# Fitting an antibody to a Nocardia nuclear transport factor 2 family protein

The site on this nuclear transport factor 2 family protein from Nocardia posed a problem of mixed chemistry. Acidic side chains lay among aromatic rings, arginines and exposed backbone, so a binder had to cover greasy surface while compensating polar groups for the water it displaced. All structures and binding outcomes described here were computed, not measured.

Target sequence: MQQWLEGYESAWRTPGTAAVGELFADAAEYYVSPWAAPITGRAAIAAFWEAGRDGPDEPFTMTAELIAVDGDTAVARVGVEYLRDTPASWRDLWVLRFDHTGRCVRFEEWPFAPDQPDGQDHSAPPSTPK

Starting antibody Fv: VH: QVQLVQSGAEVKKPGASVKVSCKASGYIVTDYAMHWVRQAPGQGLEWMGRIPREVDLTKYAPRLQDRVTMTRDTSTSTVYMELSSLRSEDTAVYYCARRRYKGLAYWGQGTTVTVSS VL: DVVMTQSPLSLPVTLGQPASISCKSSQSLLYPLHFSPLNWFQQRPGQSPRRLIYEVSKRASGVPDRFSGSGSGTDFTLKISRVEAEDVGVYYCMQENYGQSTFGQGTRLEIK

Predicted starting complex, target first:
Amino acid sequence: MQQWLEGYESAWRTPGTAAVGELFADAAEYYVSPWAAPITGRAAIAAFWEAGRDGPDEPFTMTAELIAVDGDTAVARVGVEYLRDTPASWRDLWVLRFDHTGRCVRFEEWPFAPDQPDGQDHSAPPSTPK
Amino acid sequence: QVQLVQSGAEVKKPGASVKVSCKASGYIVTDYAMHWVRQAPGQGLEWMGRIPREVDLTKYAPRLQDRVTMTRDTSTSTVYMELSSLRSEDTAVYYCARRRYKGLAYWGQGTTVTVSS
Amino acid sequence: DVVMTQSPLSLPVTLGQPASISCKSSQSLLYPLHFSPLNWFQQRPGQSPRRLIYEVSKRASGVPDRFSGSGSGTDFTLKISRVEAEDVGVYYCMQENYGQSTFGQGTRLEIK
Repeated sequence: MQQWLEGYESAWRTPGTAAVGELFADAAEYYVSPWAAPITGRAAIAAFWEAGRDGPDEPFTMTAELIAVDGDTAVARVGVEYLRDTPASWRDLWVLRFDHTGRCVRFEEWPFAPDQPDGQDHSAPPSTPK
Repeated sequence: QVQLVQSGAEVKKPGASVKVSCKASGYIVTDYAMHWVRQAPGQGLEWMGRIPREVDLTKYAPRLQDRVTMTRDTSTSTVYMELSSLRSEDTAVYYCARRRYKGLAYWGQGTTVTVSS
Repeated sequence: DVVMTQSPLSLPVTLGQPASISCKSSQSLLYPLHFSPLNWFQQRPGQSPRRLIYEVSKRASGVPDRFSGSGSGTDFTLKISRVEAEDVGVYYCMQENYGQSTFGQGTRLEIK
């Protein structure tokens, strides 16, 4: 599982999408947020990666800490820093499920940016009981 | 230092094809996707598609998918857009554009294509 | 397909006054780690488009700080705090989603 996380970073830094087949099962589900419909299958995941990357020289750092493992399920705490004209930061939880070959069958990204409004308290108003 | 230089203006008849070139300099053309955007006279911008680093992942706008082809010649650092079965509605300025940190940061000068009978 | 709807389509403004342009998407734009779905462009008369704002709110290099972008979900806004004569032109929002992009219709800014 830690090796898979290292493989993901290496694949993201590498031109092309050949590594998607090594990381993901054929019918894998890829959630870019908890509210998103999944991107399903290797071909769709590859197209998504290609669309999302600027080029081989996009400067970023990534940290990944495996914080829980239960059977075929893992949770990782991930930090990403993009080194742009205006820097961008992300803090993620990744919820991952693997098949018996070690390929990911379900990738759930729970992403948070520093100024993201949806990370705020959602308490009900005092006059609207829950 | 990134520069996108497009081919010259073209006049075509309905039913013909046009192939617009975009020569890239200041970077390796296979390292970045190239987008094509057109603008009819007095109208807004219309995204036509992109040819990515992996050519088999080329994506076209659904309205144009049957008539547009995008190709790349790495030996000349040139990207091409070909639009077939031209109609008068295809009269437009055609732009190539490249991403930087999301969004289309670098734009060609535009190529005017006029379709008239 | 994601449809981007701008309002107003025509925006006459007095010099030195603020301007605001709305862009609404037909579906919520995802804000994933690897995508920043909403960009703003300026096109001056007779010129190629120029990127103003990327990733909703980040100004491109060389863009004056009187330009700002904001929004989330389906609703996005470009603001100009004090309009100057060189701001005349047409402004476009553009979404990027799963390798497909669409532009808004454009907003023509003119000095009245």

HC and LC mark the antibody's heavy and light chains, each numbered sequentially. Every round began from the best design so far, called the reference.

## The hypervariable loops against the target

In round 1, HC P52A with LC L33R appeared to improve predicted binding greatly. LC Leu33 had rested against target Glu109 without answering its charge. Arginine formed salt bridges to target Asp92 and Glu109 and lay against Trp90, a natural setting for a long, positive side chain. HC Ala52 kept proline's contact with target Glu50, while HC Arg50 gained a salt bridge to that residue and HC Arg53 gained hydrogen bonds to the target backbone. Neither substitution was tested alone, and both were carried forward.

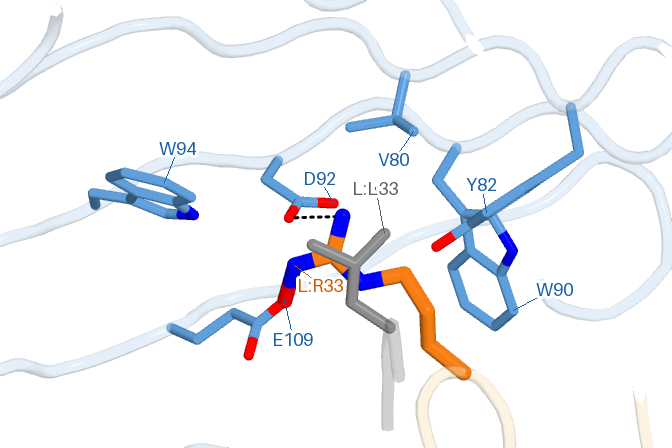
LC L33R, with the old side chain in gray, the new one in orange, and target residues including Trp90, Asp92 and Glu109 in blue. Throughout, dashed lines are the polar contacts of just the one model drawn; some don't hold up in repeat predictions, and the text doesn't count them.

Round 2 combined HC Y32W with LC Y98F, and the modelled hold on the target was looser than the reference's. HC Trp32 still covered target Asp54 and Gly55 and reached Pro56, but lost tyrosine's hydrogen bond to Asp57. LC Phe98 stayed against target Ile39 and Phe48. The pose shifted, and several CDR-H2 contacts with target Glu50 disappeared. Either missing hydroxyl may have mattered, and both tyrosines were retained.

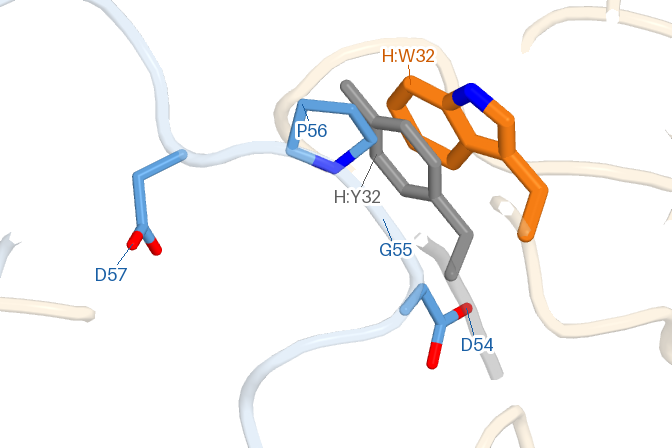
HC Y32W beside target Asp54, Gly55, Pro56 and Asp57.

## The charged residues of CDR-H2 and CDR-H3

In round 3, the HC R50M and HC R100N variant was predicted to be a far worse binder than the reference. HC Arg50 had paired with target Glu50, and HC Arg100 with target Asp54 and Asp57. Removing two positive charges from an acidic contact surface was a plausible cause, but the variant could not be placed reliably, so its contacts were unknown. It was dropped.

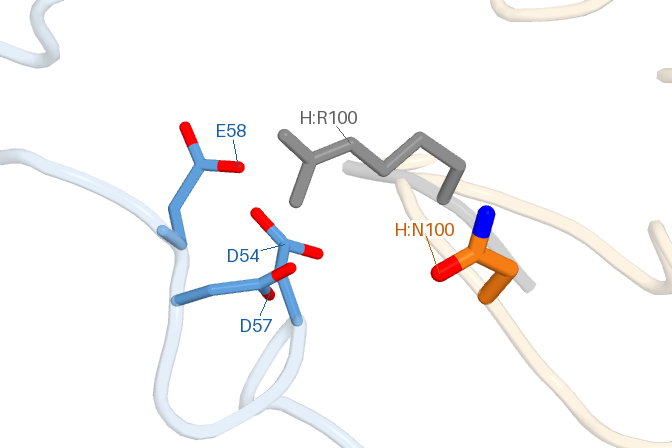
HC R100N near target Asp54, Asp57 and Glu58.

For HC E54D with LC F35Y, in round 4, the computed interface was likely far worse than the reference's. HC Glu54 had lain against target Gly16 and Thr17, hydrogen bonding to the threonine's backbone and side chain. LC Phe35 had covered target Phe48, Ala51 and Gly52. Aspartate shortened the reach of one and tyrosine added a polar group to the other, but no dependable pose emerged to show which mattered. Neither was kept.

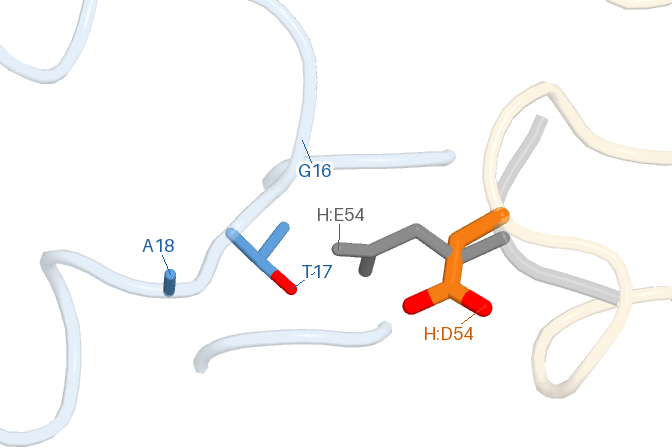
HC E54D beside target Gly16, Thr17 and Ala18.

In round 5, HC R100H alone appeared to have essentially no effect on predicted binding. Histidine only grazed target Asp54, giving up arginine's salt bridges to Asp54 and Asp57. Meanwhile HC Arg99 formed its own bridge to target Asp54, suggesting that a neighbouring charge could compensate. The reference stayed unchanged.

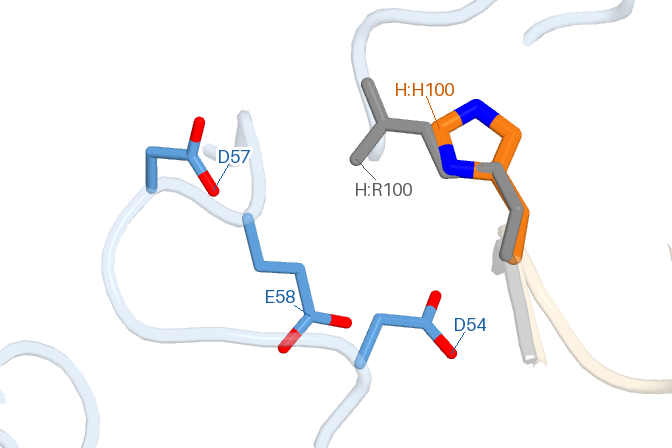
HC R100H near target Asp54, Asp57 and Glu58.

## Around target Thr17 and Trp90

Round 6 paired HC E54Q with LC R33H, and judged against the reference, the predicted hold was far looser. HC Gln54 preserved the hydrogen bonds to target Thr17, though not the packing. LC His33 touched target Trp12 and Tyr82 and hydrogen bonded to Trp90 and Glu109, but the salt bridges to Asp92 and Glu109 were gone. A mostly neutral histidine probably suited those acids poorly, although the glutamine may also have contributed. Both were discarded.

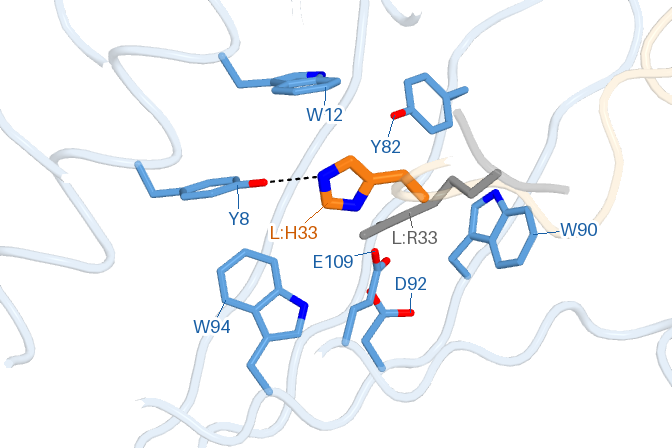
LC R33H among target Trp12, Tyr82, Trp90, Asp92 and Glu109.

In round 7, the HC E54R and LC G99L variant was modelled as a worse binder than the reference. HC Arg54 still hydrogen bonded to the side chain of target Thr17, but lost the backbone bond and the packing on that loop. LC Gly99 had brushed target Ala51, whereas leucine found no lasting contact. The contacts pointed tentatively to the HC substitution, and the pair was set aside.

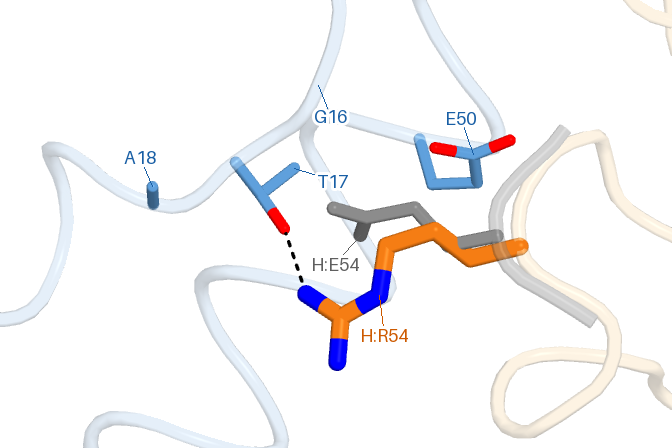
HC E54R near target Gly16, Thr17, Ala18 and Glu50.

With HC E54N alone, in round 8, the predicted interface was likely worse than the reference's. Asparagine lost the contacts with target Gly16 and Thr17 and only skimmed Glu50. Nearby, HC Arg50 lost its salt bridge and HC Arg53 lost hydrogen bonds to the target backbone. This single substitution suggested that glutamate's reach and hydrogen bonding helped seat the whole of CDR-H2. HC Glu54 stayed.

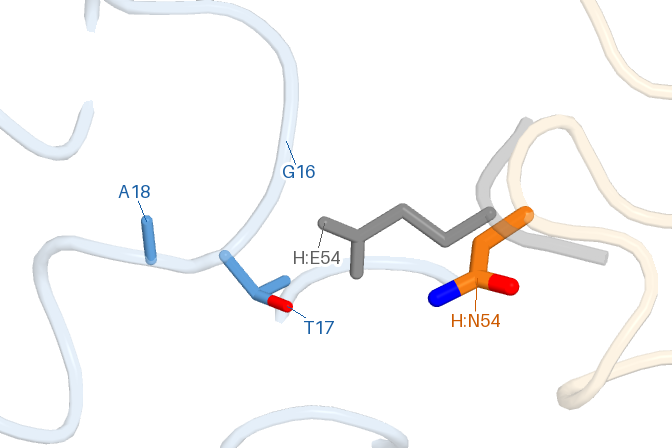
HC E54N beside target Gly16, Thr17 and Ala18.

## The first loop of each chain

In round 9, HC R100G with LC Y31W appeared to impair predicted binding severely. HC Arg100 had bridged to target Asp54 and Asp57, and LC Tyr31 had rested on target Val32 and Ala36. The variant had no trustworthy pose. Since histidine had shown those bridges to be dispensable, glycine's flexibility or tryptophan's bulk seemed a likelier cause than charge loss alone. Neither went forward.

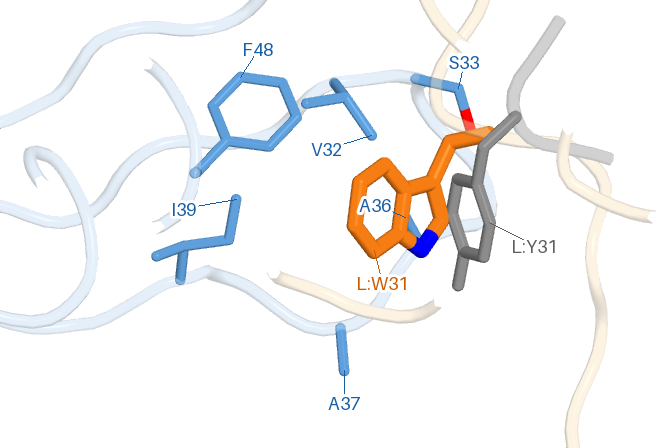
LC Y31W near target Val32, Ala36, Ile39 and Phe48.

Round 10 joined HC Y32N to HC E54L, and the expected hold was far looser than the reference's. Asparagine removed the ring that had covered target Asp54 and Gly55, along with the hydroxyl bonded to Asp57. Leucine's side chain could not reproduce the hydrogen bonds to target Thr17. Either loss could have contributed, but the variant's placement was too uncertain to tell, and it was rejected.

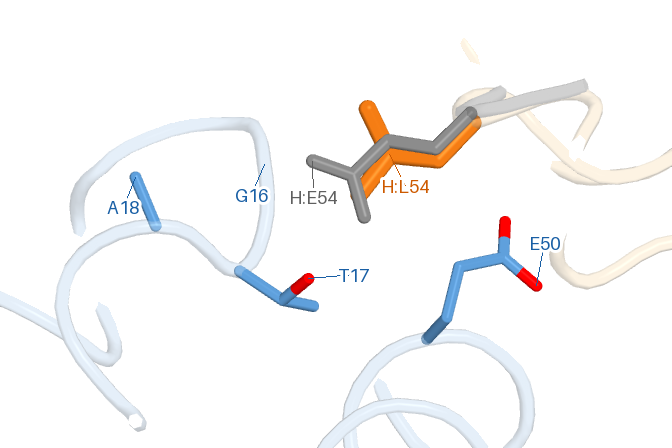
HC E54L, laid onto the earlier design's pose, near target Gly16, Thr17, Ala18 and Glu50.

In round 11, the LC P32S variant was predicted to be a better binder than the reference. Proline and serine alike made only glancing contact with target Trp90. The gains lay next door: LC Leu30 met target Trp35 and Ala36, and LC Tyr31 met target Gln116, although HC Arg99 lost a hydrogen bond to the backbone of target Ala51. Releasing proline's backbone constraint may have let CDR-L1 settle more closely. This variant became the reference.

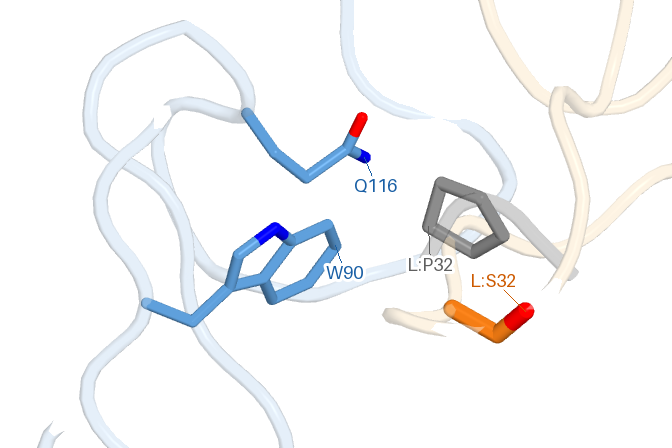
LC P32S near target Trp90 and Gln116.

## The light-chain framework and surrounding loops

For LC Y54T with LC G99L, in round 12, the computed interface was likely better than the reference's. Framework residue LC Tyr54 had grazed target Arg84 and Thr86, while threonine made no persistent contact. Neither glycine nor leucine at LC position 99 touched the target steadily. Elsewhere, LC Tyr98 gained contact with target Ala47, and LC Arg33 lost a hydrogen bond to target Tyr8. These changes did not clearly explain the gain, but both substitutions entered the reference.

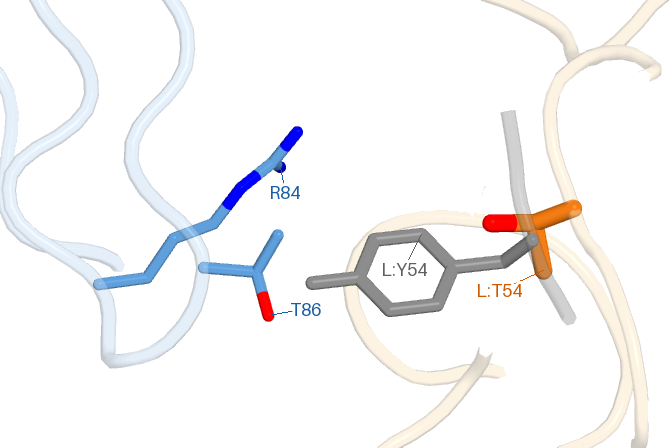
LC Y54T near target Arg84 and Thr86.

In round 13, LC L30F with LC R33G appeared to weaken predicted binding sharply. LC Phe30 kept leucine's contact with target Ala36 and exchanged Trp35 for Val32. LC Arg33 had nestled against target Val80, Tyr82 and Trp90, hydrogen bonding to Tyr82 and bridging to Asp92 and Glu109. Glycine left only faint contact with the two rings. Emptying that pocket was the likelier cause, though it was not tested separately. The reference stood.

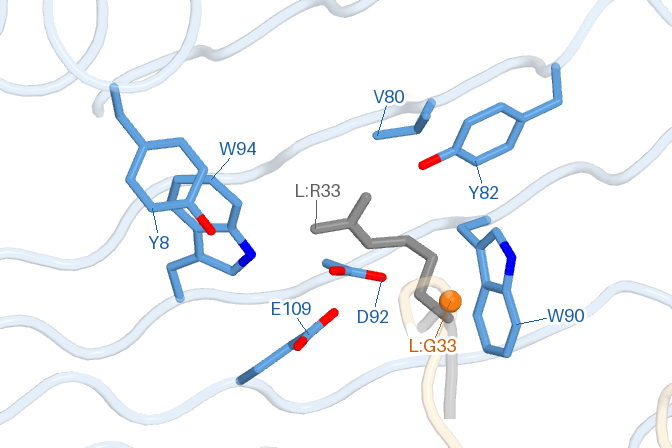
LC R33G among target Val80, Tyr82, Trp90, Asp92 and Glu109.

Round 14 combined HC E54R with LC R33N, and against the reference the modelled hold was far looser. No reliable pose was available to show new contacts. Asparagine lacked the length and charge that had served target Asp92 and Glu109, and arginine at HC position 54 had previously made only part of glutamate's contacts with target Thr17. Both anchors may have suffered, and neither substitution was kept.

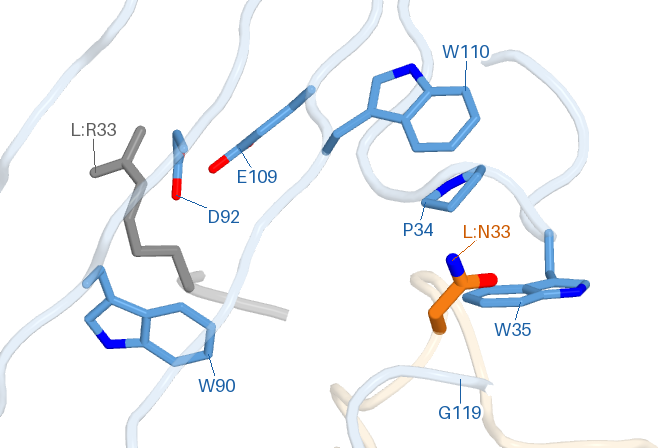
LC R33N, laid onto the earlier design's pose, near target Trp35, Trp90, Asp92 and Glu109.

## The interface as a whole

The best design came from round 12 and was predicted to bind far better than the starting antibody. It carried HC P52A together with LC P32S, L33R, Y54T and G99L.

Final antibody Fv: VH: QVQLVQSGAEVKKPGASVKVSCKASGYIVTDYAMHWVRQAPGQGLEWMGRIAREVDLTKYAPRLQDRVTMTRDTSTSTVYMELSSLRSEDTAVYYCARRRYKGLAYWGQGTTVTVSS VL: DVVMTQSPLSLPVTLGQPASISCKSSQSLLYSRHFSPLNWFQQRPGQSPRRLITEVSKRASGVPDRFSGSGSGTDFTLKISRVEAEDVGVYYCMQENYLQSTFGQGTRLEIK

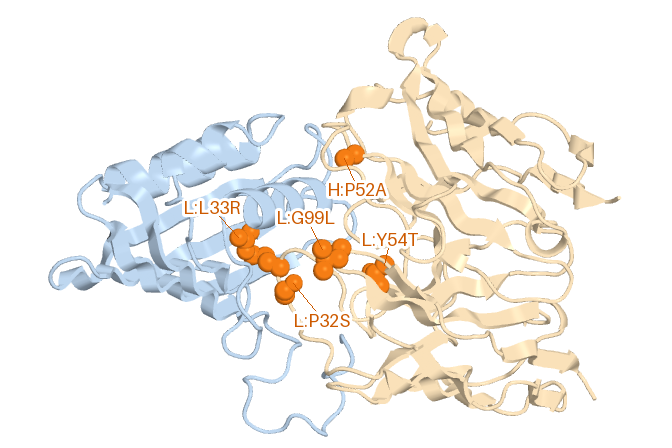
The final complex, with the target in pale blue, the antibody in pale orange, and side chains that differ from the start as orange spheres.

The predictions favored a long, positive side chain at LC position 33, where arginine met target Asp92 and Glu109 amid aromatic rings, and glutamate at HC position 54 to reach target Thr17. HC Arg53 engaged target Glu50 and nearby backbone, while HC Tyr32 offered a ring and a hydroxyl to the target loop from Asp54 to Asp57. LC Phe35 and Tyr98 supplied aromatic cover around target Phe48. Serine was preferred to proline at LC position 32, apparently for its effect on neighbouring residues.

The predictions argued against replacing HC Glu54 and, on evidence from paired substitutions only, against shortening or neutralizing LC Arg33, exchanging HC Tyr32, or removing HC Arg50 and Arg100 together. HC position 100 tolerated histidine, so not every salt bridge was needed. Overall, they favored positive charge within reach of the target's acids, hydrogen-bond partners for its exposed loops, and rings against its nonpolar surface.